Engineering a nanobody against an archaeal dehydratase

The target is a putative pterin-4-alpha-carbinolamine dehydratase from a Nitrososphaerota archaeon, possibly one domain of it: MSVVKLLTKAKIESELKELDGWKLDRDFITKTFEFKTFMAGIRFVNDVAQIAEEEEHHPDIHIRYTTIRLSIQTHSEGGVTEWDIGLARRIENFLHQNPVTMR

The starting binder is a nanobody of 115 residues: QVQLQESGGGLVQAGGSLRLSCAASGSSLRFRTVTWYRQAPGKQREWVATMMFGDRKSYASSVEGRFTLSRDNAKNTVYLQMNSLKPEDTAVYYCNLYKARKEYWGQGTQVTVSS

Predicted complex (target, then binder):
Amino acid sequence: MSVVKLLTKAKIESELKELDGWKLDRDFITKTFEFKTFMAGIRFVNDVAQIAEEEEHHPDIHIRYTTIRLSIQTHSEGGVTEWDIGLARRIENFLHQNPVTMR
Amino acid sequence: QVQLQESGGGLVQAGGSLRLSCAASGSSLRFRTVTWYRQAPGKQREWVATMMFGDRKSYASSVEGRFTLSRDNAKNTVYLQMNSLKPEDTAVYYCNLYKARKEYWGQGTQVTVSS
């Protein structure tokens, strides 16, 4: 059984250098996404949900019209772990592979 | 234990067609992201196409219009129909999926397009 542990601030910031637009905000990593239409944002939310189910790790999703903010932490640890970085990386890889569907 | 197996590769003349299959065991492909990649000798692995939830599909610009994804849930298989093949499509093709934060790959199937 794997044990996941909190990452240091230095490690988090190092990982975030590879994840454009993701920032450390207290005990979460977060990124805000802007969409041209409400339905494009909803499709993105559904894509994120699919990825989260595959990862068995889920973000907080804040939907405000065409603005979607994702915030990720490992709630059982109260902060950012490698699982949070991994989920963000999966989401960014998806976006690079599917740019037409997001914008 | 998830296992993926690609099949359907082979030698084909330019302009021809092939259909690749990605069959899975140990996990249902229903409601799962299945991605095709390819790797030519001496080159980095490159993304080809992705089948997402709800059968949403996306394709790399180099193959869009020529390659088509489909899914047969009864056979637990995703297909990549490759039409109008070019020598540049020559590569080993792999399918991939994620389950529980682990990435699973097939062994690959060779596609060779002669001019």

Residues are numbered sequentially along each chain, without an antibody numbering scheme. The site is largely helical. It presents the target's acidic D47, E54 and E55, polar Q50 and Q97, nonpolar I51, W83 and F94, and basic R90, while loops supply E56, H57 and N98.

The binder meets this surface with its three complementarity-determining regions (CDRs) and part of its framework. CDR1 lies by target Q50 and E54, CDR2 spans the area from D47 to N98, and CDR3 reaches E54 through E56, W83 and R90. All structures here are modeled, so every effect on binding is a prediction. Each trial makes a substitution in the parent, the best design so far.

Trial 1 makes Y98H in CDR3, and modeled binding moves upward relative to the starting design. Histidine rests against target R90 as tyrosine did, and binder A100 gains contact with target E56. The smaller ring may let the loop settle closer to the acidic patch. Y98H is carried forward.

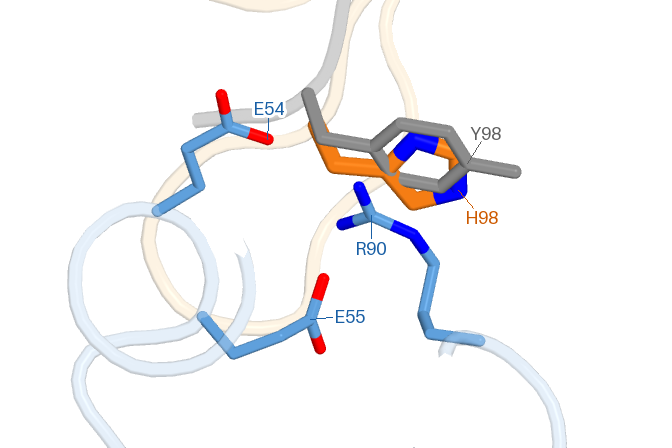
Y98H with target E54, E55 and R90, showing the old side chain in gray, the new in orange and target residues in blue. Dashes in these pictures mark polar contacts in a single prediction; a bond that most other predictions lack is treated as absent in the text.

Trial 2 changes CDR1 by T33Y, and the predicted result is impaired binding. Threonine hydrogen-bonds to target E54 through both backbone and side chain. Tyrosine keeps the backbone bond and reaches target D47, Q50 and F94, hydrogen-bonding to D47. These additions apparently fail to repay the loss of the side-chain bond to E54 and of binder A100's contact with target E56. The parent keeps T33.

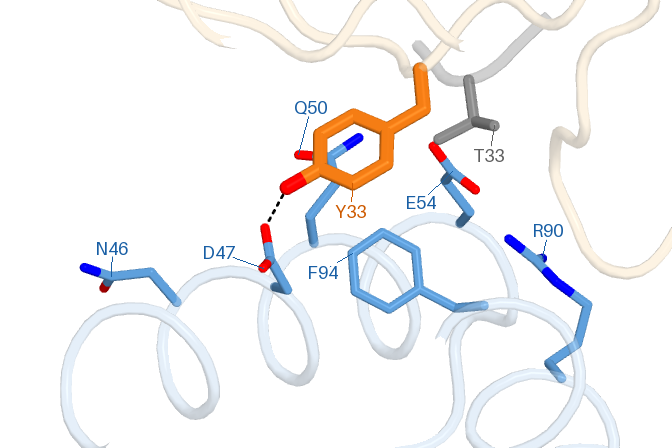
T33Y with target D47, Q50, E54 and F94.

In trial 3, S58N, placed in the parent's CDR2, leaves computed binding about where it was. Serine hydrogen-bonds to target N98, and asparagine does the same while also lying against it. Either small polar side chain seems adequate, and S58 stays.

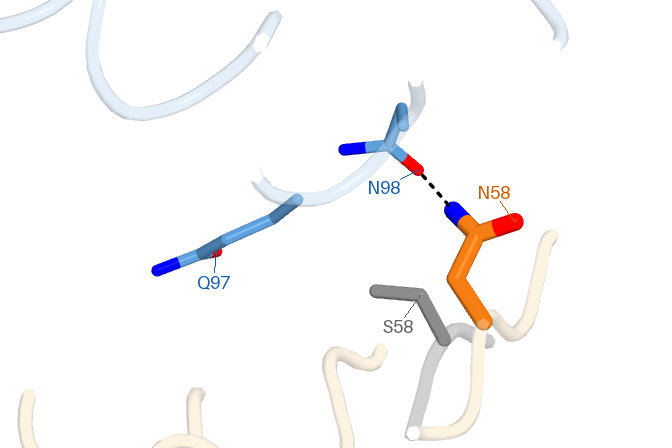
S58N beside target Q97 and N98.

Trial 4 introduces R56K in CDR2, which on this prediction would make binding stronger. Both residues form a salt bridge with target D47, so the charge pairing is conserved. Elsewhere, binder R101 trades side-chain packing with target E55 for contact with H57, and binder S58 loses its bond to target N98. These shifts do not clearly explain the gain. R56K joins the parent.

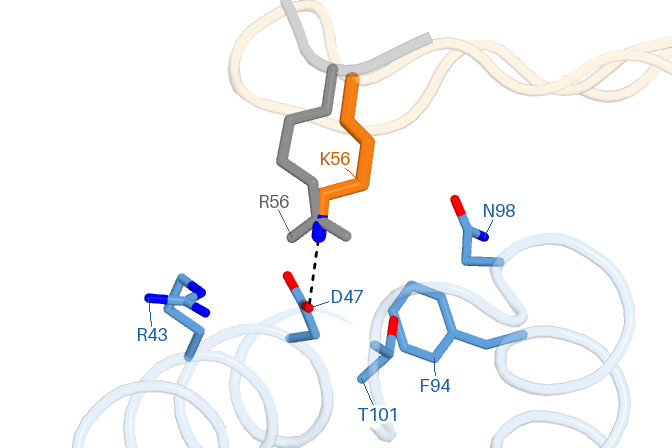
R56K among target R43, D47, F94 and N98.

In trial 5, K56Y is a predicted loss for binding. The lysine's salt bridge to target D47 disappears, and tyrosine finds no lasting contact in its place. Binder S58 regains its bond to target N98, but this seems a poor exchange for a positive charge beside a carboxylate. K56 is retained.

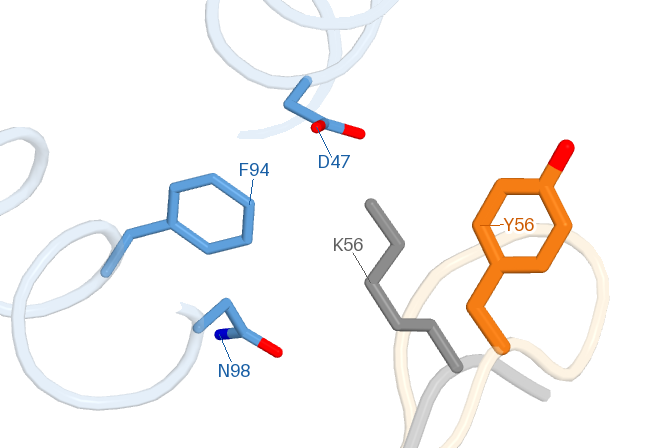
K56Y with target D47, F94 and N98.

Trial 6 puts T33N on the binder: modeled binding is sharply down against the parent. Asparagine touches target E54 and keeps the backbone bond, but does not reproduce threonine's side-chain hydrogen bond. Binder R101 also loses its backbone pairing with target E55 and its contact with H57. Polarity alone appears insufficient, perhaps because the amide holds its donor at a different reach from the hydroxyl. The parent is unchanged.

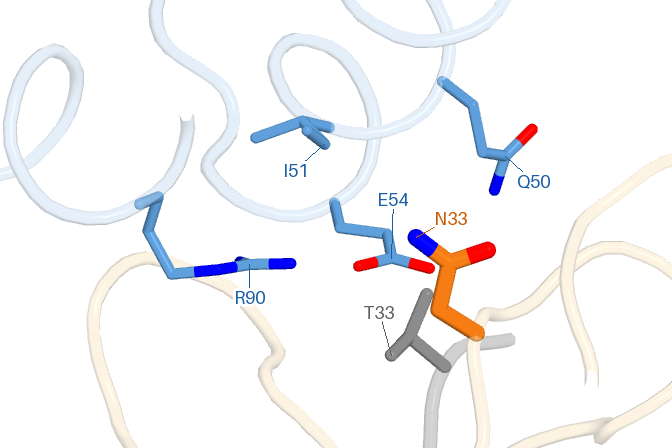
T33N with target Q50, I51, E54 and R90.

After R32H in CDR1, trial 7, the model has binding moving downward from the parent. Both side chains only graze target E54, but binder R101 again loses its backbone pairing with target E55 and its contact with H57. Histidine is mostly uncharged at neutral pH, so it may forfeit a longer-range attraction to the acidic surface. R32 stays.

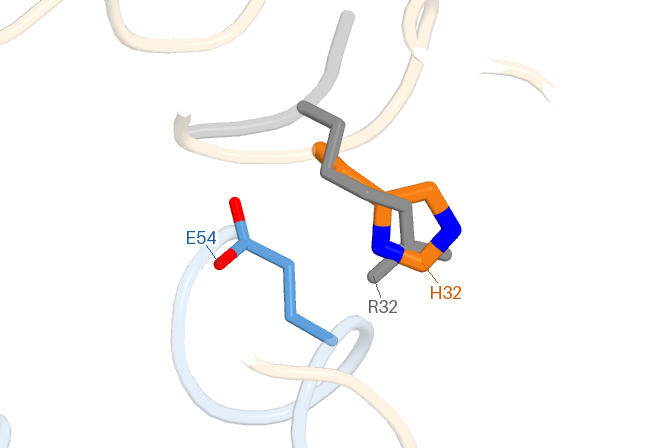
R32H near target E54.

Trial 8 alters the binder by T33A, and a large impairment of predicted binding follows. Alanine preserves the backbone bond to target E54 but has no hydroxyl for the side-chain bond, the likeliest cause of the drop. Binder Y37, in the framework, gains a hydrogen bond to target Q97, while binder R101 leaves target H57. The substitution is dropped.

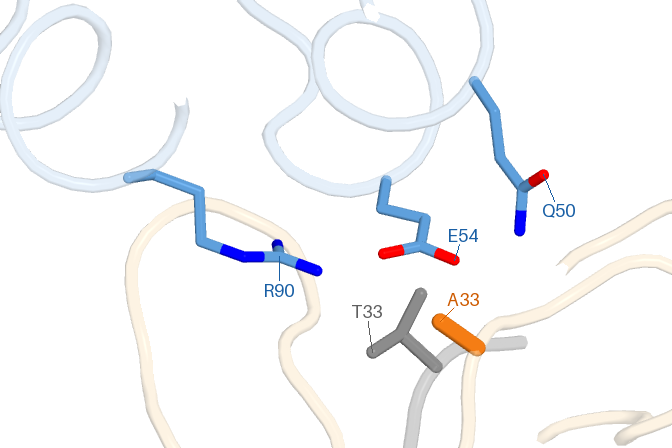
T33A with target Q50, E54 and R90.

In trial 9, K99E, placed in CDR3, shifts computed binding unfavorably. Lysine makes only glancing contact with target E54 and E56, and glutamate only with E54. No other contact changes, which suggests an electrostatic cause: a negative charge now sits near target carboxylates where a positive one did. The parent keeps K99.

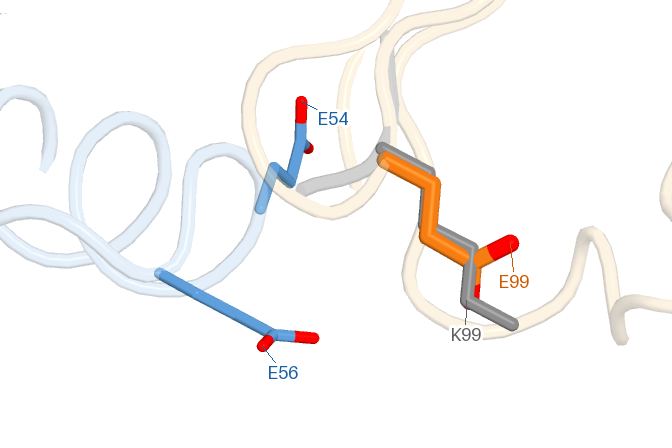
K99E near target E54 and E56.

Trial 10 makes S58H, which by this prediction would weaken binding. In the current parent, serine only brushes target Q97 and N98. Histidine lies against N98 and hydrogen-bonds to it, while binder T33 gains a bond to target Q50 and binder R101 loses contact with target H57. The ring may be awkward to accommodate, but the local contacts do not explain the decline. S58 remains.

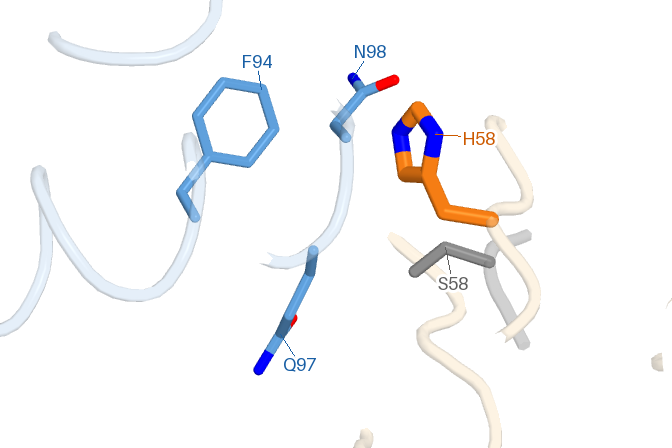
S58H with target F94, Q97 and N98.

In trial 11, F31L in CDR1 is essentially binding-neutral in the model. Phenylalanine engages target Q50 only through a backbone hydrogen bond. Leucine lacks that bond and just skirts target E54, so neither the ring nor the bond appears critical. The parent retains F31.

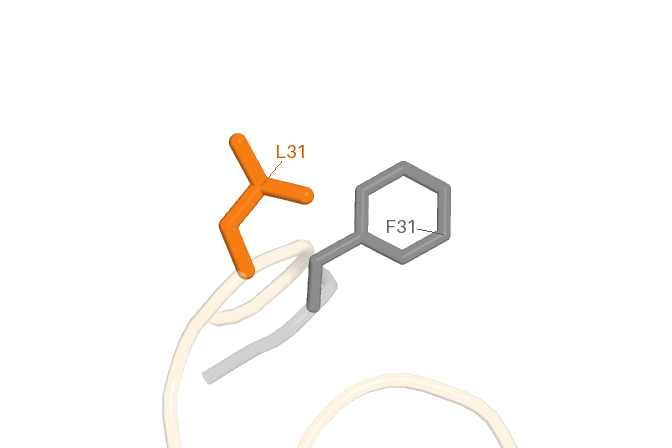
F31L, with no target residue close enough to be drawn.

Trial 12 places H98Q on the binder: predicted binding is far below the parent's. In this parent, histidine lies against target R90 and also hydrogen-bonds to E55. Glutamine stays against R90 and bonds to it instead of E55. Binder K56 loses its salt bridge to target D47, binder A100 its contact with target E56, and binder R101 its backbone pairing with target E55. The histidine may therefore help seat the wider interface, and it is kept.

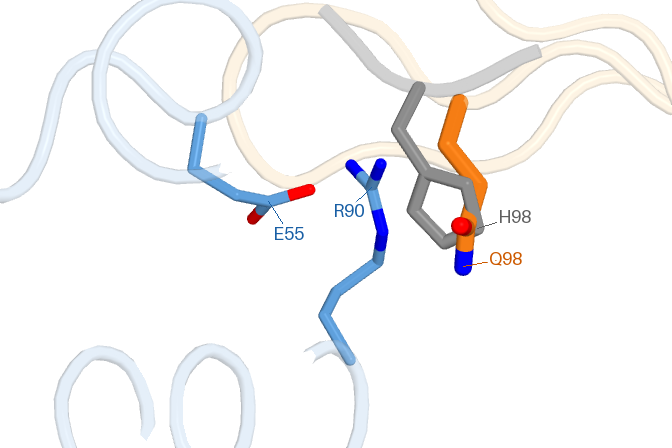
H98Q with target E55 and R90.

With F53R in CDR2, trial 13, modeled binding moves upward from the parent. Phenylalanine lies against target D47 and Q50. Arginine keeps the Q50 contact, and binder T33 gains a hydrogen bond to that same residue. A positive side chain plausibly suits the neighborhood of D47 better than a nonpolar ring, although no salt bridge appears at this stage. F53R is carried forward.

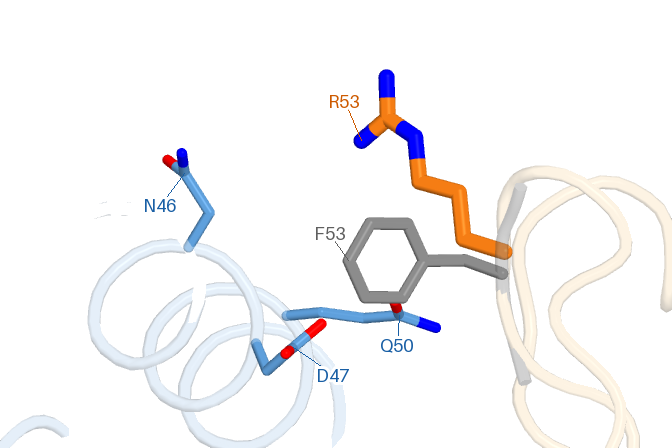
F53R with target N46, D47 and Q50.

Trial 14 changes CDR2 by G54Q, and what follows is enhanced binding in the prediction. Neither residue holds a contact with the target. However, binder M52 gains contact with target D47 and a backbone bond to Q50, and binder R32 settles against target E54. The effect is probably indirect, since replacing a flexible glycine can restrict a loop's shape. G54Q enters the parent.

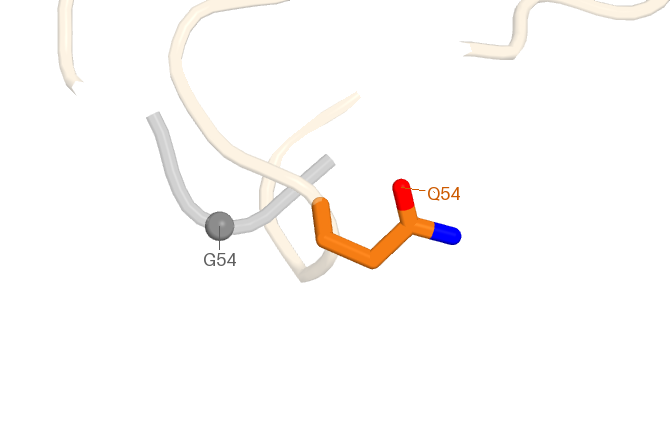
G54Q, with no target residue within drawing distance.

In trial 15, T50L, introduced into CDR2, shifts expected binding unfavorably. Threonine hydrogen-bonds to target Q97, whereas leucine only grazes F94, Q97 and N98. Other hydrogen bonds rearrange: binder S58 moves from target N98 to the Q97 backbone, binder K56 gains target T101, and binder T33 loses target Q50. Leucine seems to give up a polar bond without achieving a snug nonpolar fit. T50 stays.

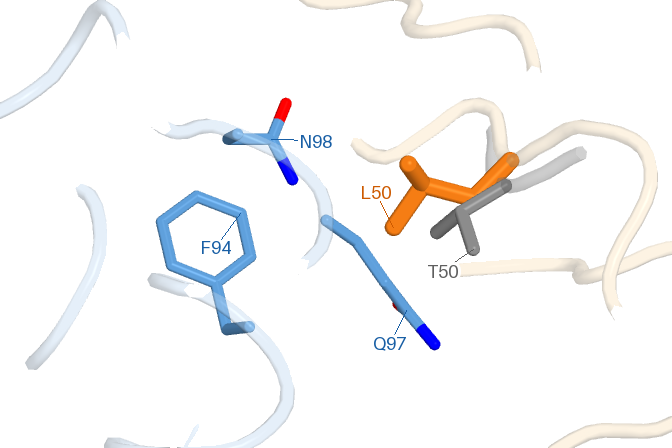
T50L with target F94, Q97 and N98.

Trial 16 makes M52Q in CDR2, which on this prediction would make binding much weaker. Methionine nestles among target D47, Q50, I51 and F94, while glutamine retains only the F94 contact. The loss spreads to binder R32's contact with target E54, binder T33's bond to target Q50, and the salt bridge that binder R53 now makes with target D47. The side chains are similar in length, so methionine's nonpolar character probably matters. M52 is kept.

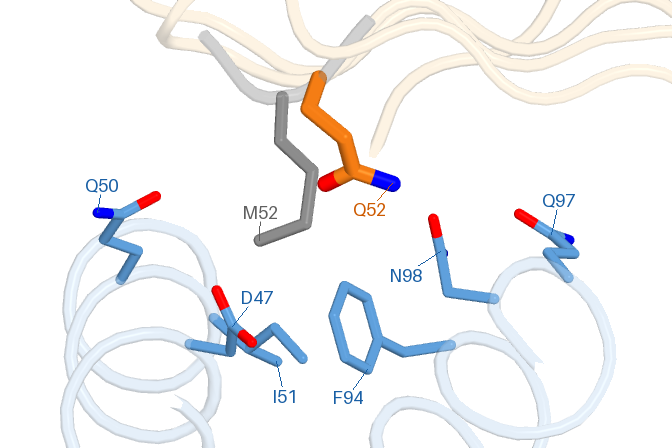
M52Q among target D47, Q50, I51 and F94.

In trial 17, K56G is a large loss for computed binding. Lysine forms a salt bridge with target D47 and, in this parent, also lies against F94. Glycine does neither. Binder R53 loses its own bridge to D47, and binder R101 its backbone pairing with target E55. As with K56Y, the missing charge is a likely cause, perhaps compounded here by a looser loop. The parent stands.

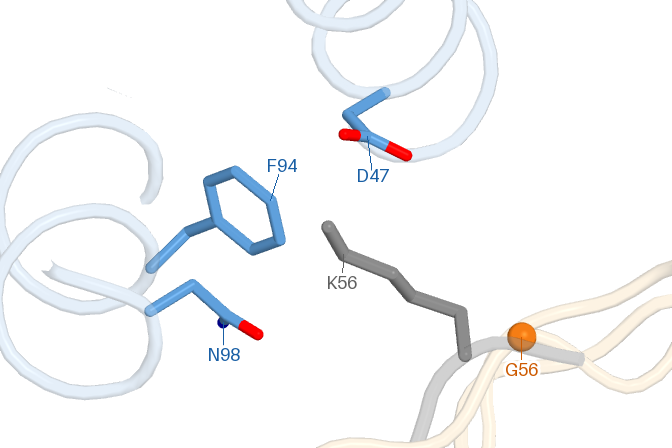
K56G with target D47, F94 and N98.

Trial 18 puts T33L on the binder: predicted binding is steeply down against the parent. Leucine touches target Q50 and E54 and keeps the backbone bond to E54, but its side chain cannot hydrogen-bond to either. Binder T50 also loses its bond to target Q97, and binder M52 loses part of its hold on target D47 and Q50. Nonpolar bulk appears unable to replace the hydroxyl, and T33 remains.

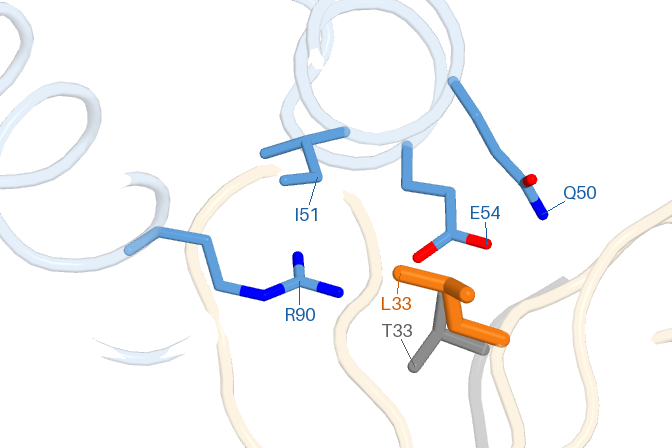
T33L with target Q50, I51, E54 and R90.

The best design overall carries F53R/G54Q/R56K/Y98H, has a confidently modeled interface, and is predicted to bind far better than the starting nanobody: QVQLQESGGGLVQAGGSLRLSCAASGSSLRFRTVTWYRQAPGKQREWVATMMRQDKKSYASSVEGRFTLSRDNAKNTVYLQMNSLKPEDTAVYYCNLHKARKEYWGQGTQVTVSS

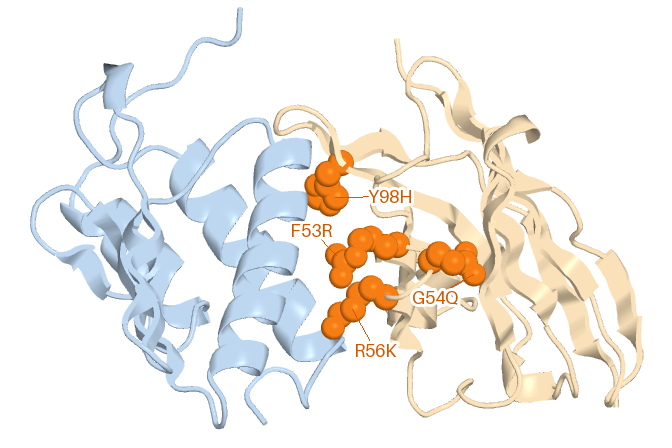
The final complex, with the target in pale blue, the binder in pale orange and side chains that differ from the start as orange spheres.

Against this target, the predictions favor a binder that combines well-placed hydroxyls, a nonpolar anchor and positive charge. Binder T33 hydrogen-bonds to target Q50 and E54, and tyrosine, asparagine, alanine and leucine all fare worse there. Binder T50 offers a similar bond to target Q97. Binder M52 supplies the flexible nonpolar side chain against target I51 and F94, flanked by binder R53 and K56, which pair with target D47. In CDR3, histidine is preferred at position 98 beside target R90, while binder A100 and R101 pair backbone to backbone with target E54 and E55. Glutamine is favored over glycine at binder position 54, apparently for loop shape.

The predictions disfavor removing the positive charge at binder positions 32 and 56, reversing it at 99, or placing glutamine at 52 or 98. Binder position 31 tolerates leucine, and position 58 tolerates asparagine but not histidine. Added contacts alone are a poor guide, and the models favor keeping the threonine hydrogen bonds, the methionine packing and the salt bridges intact.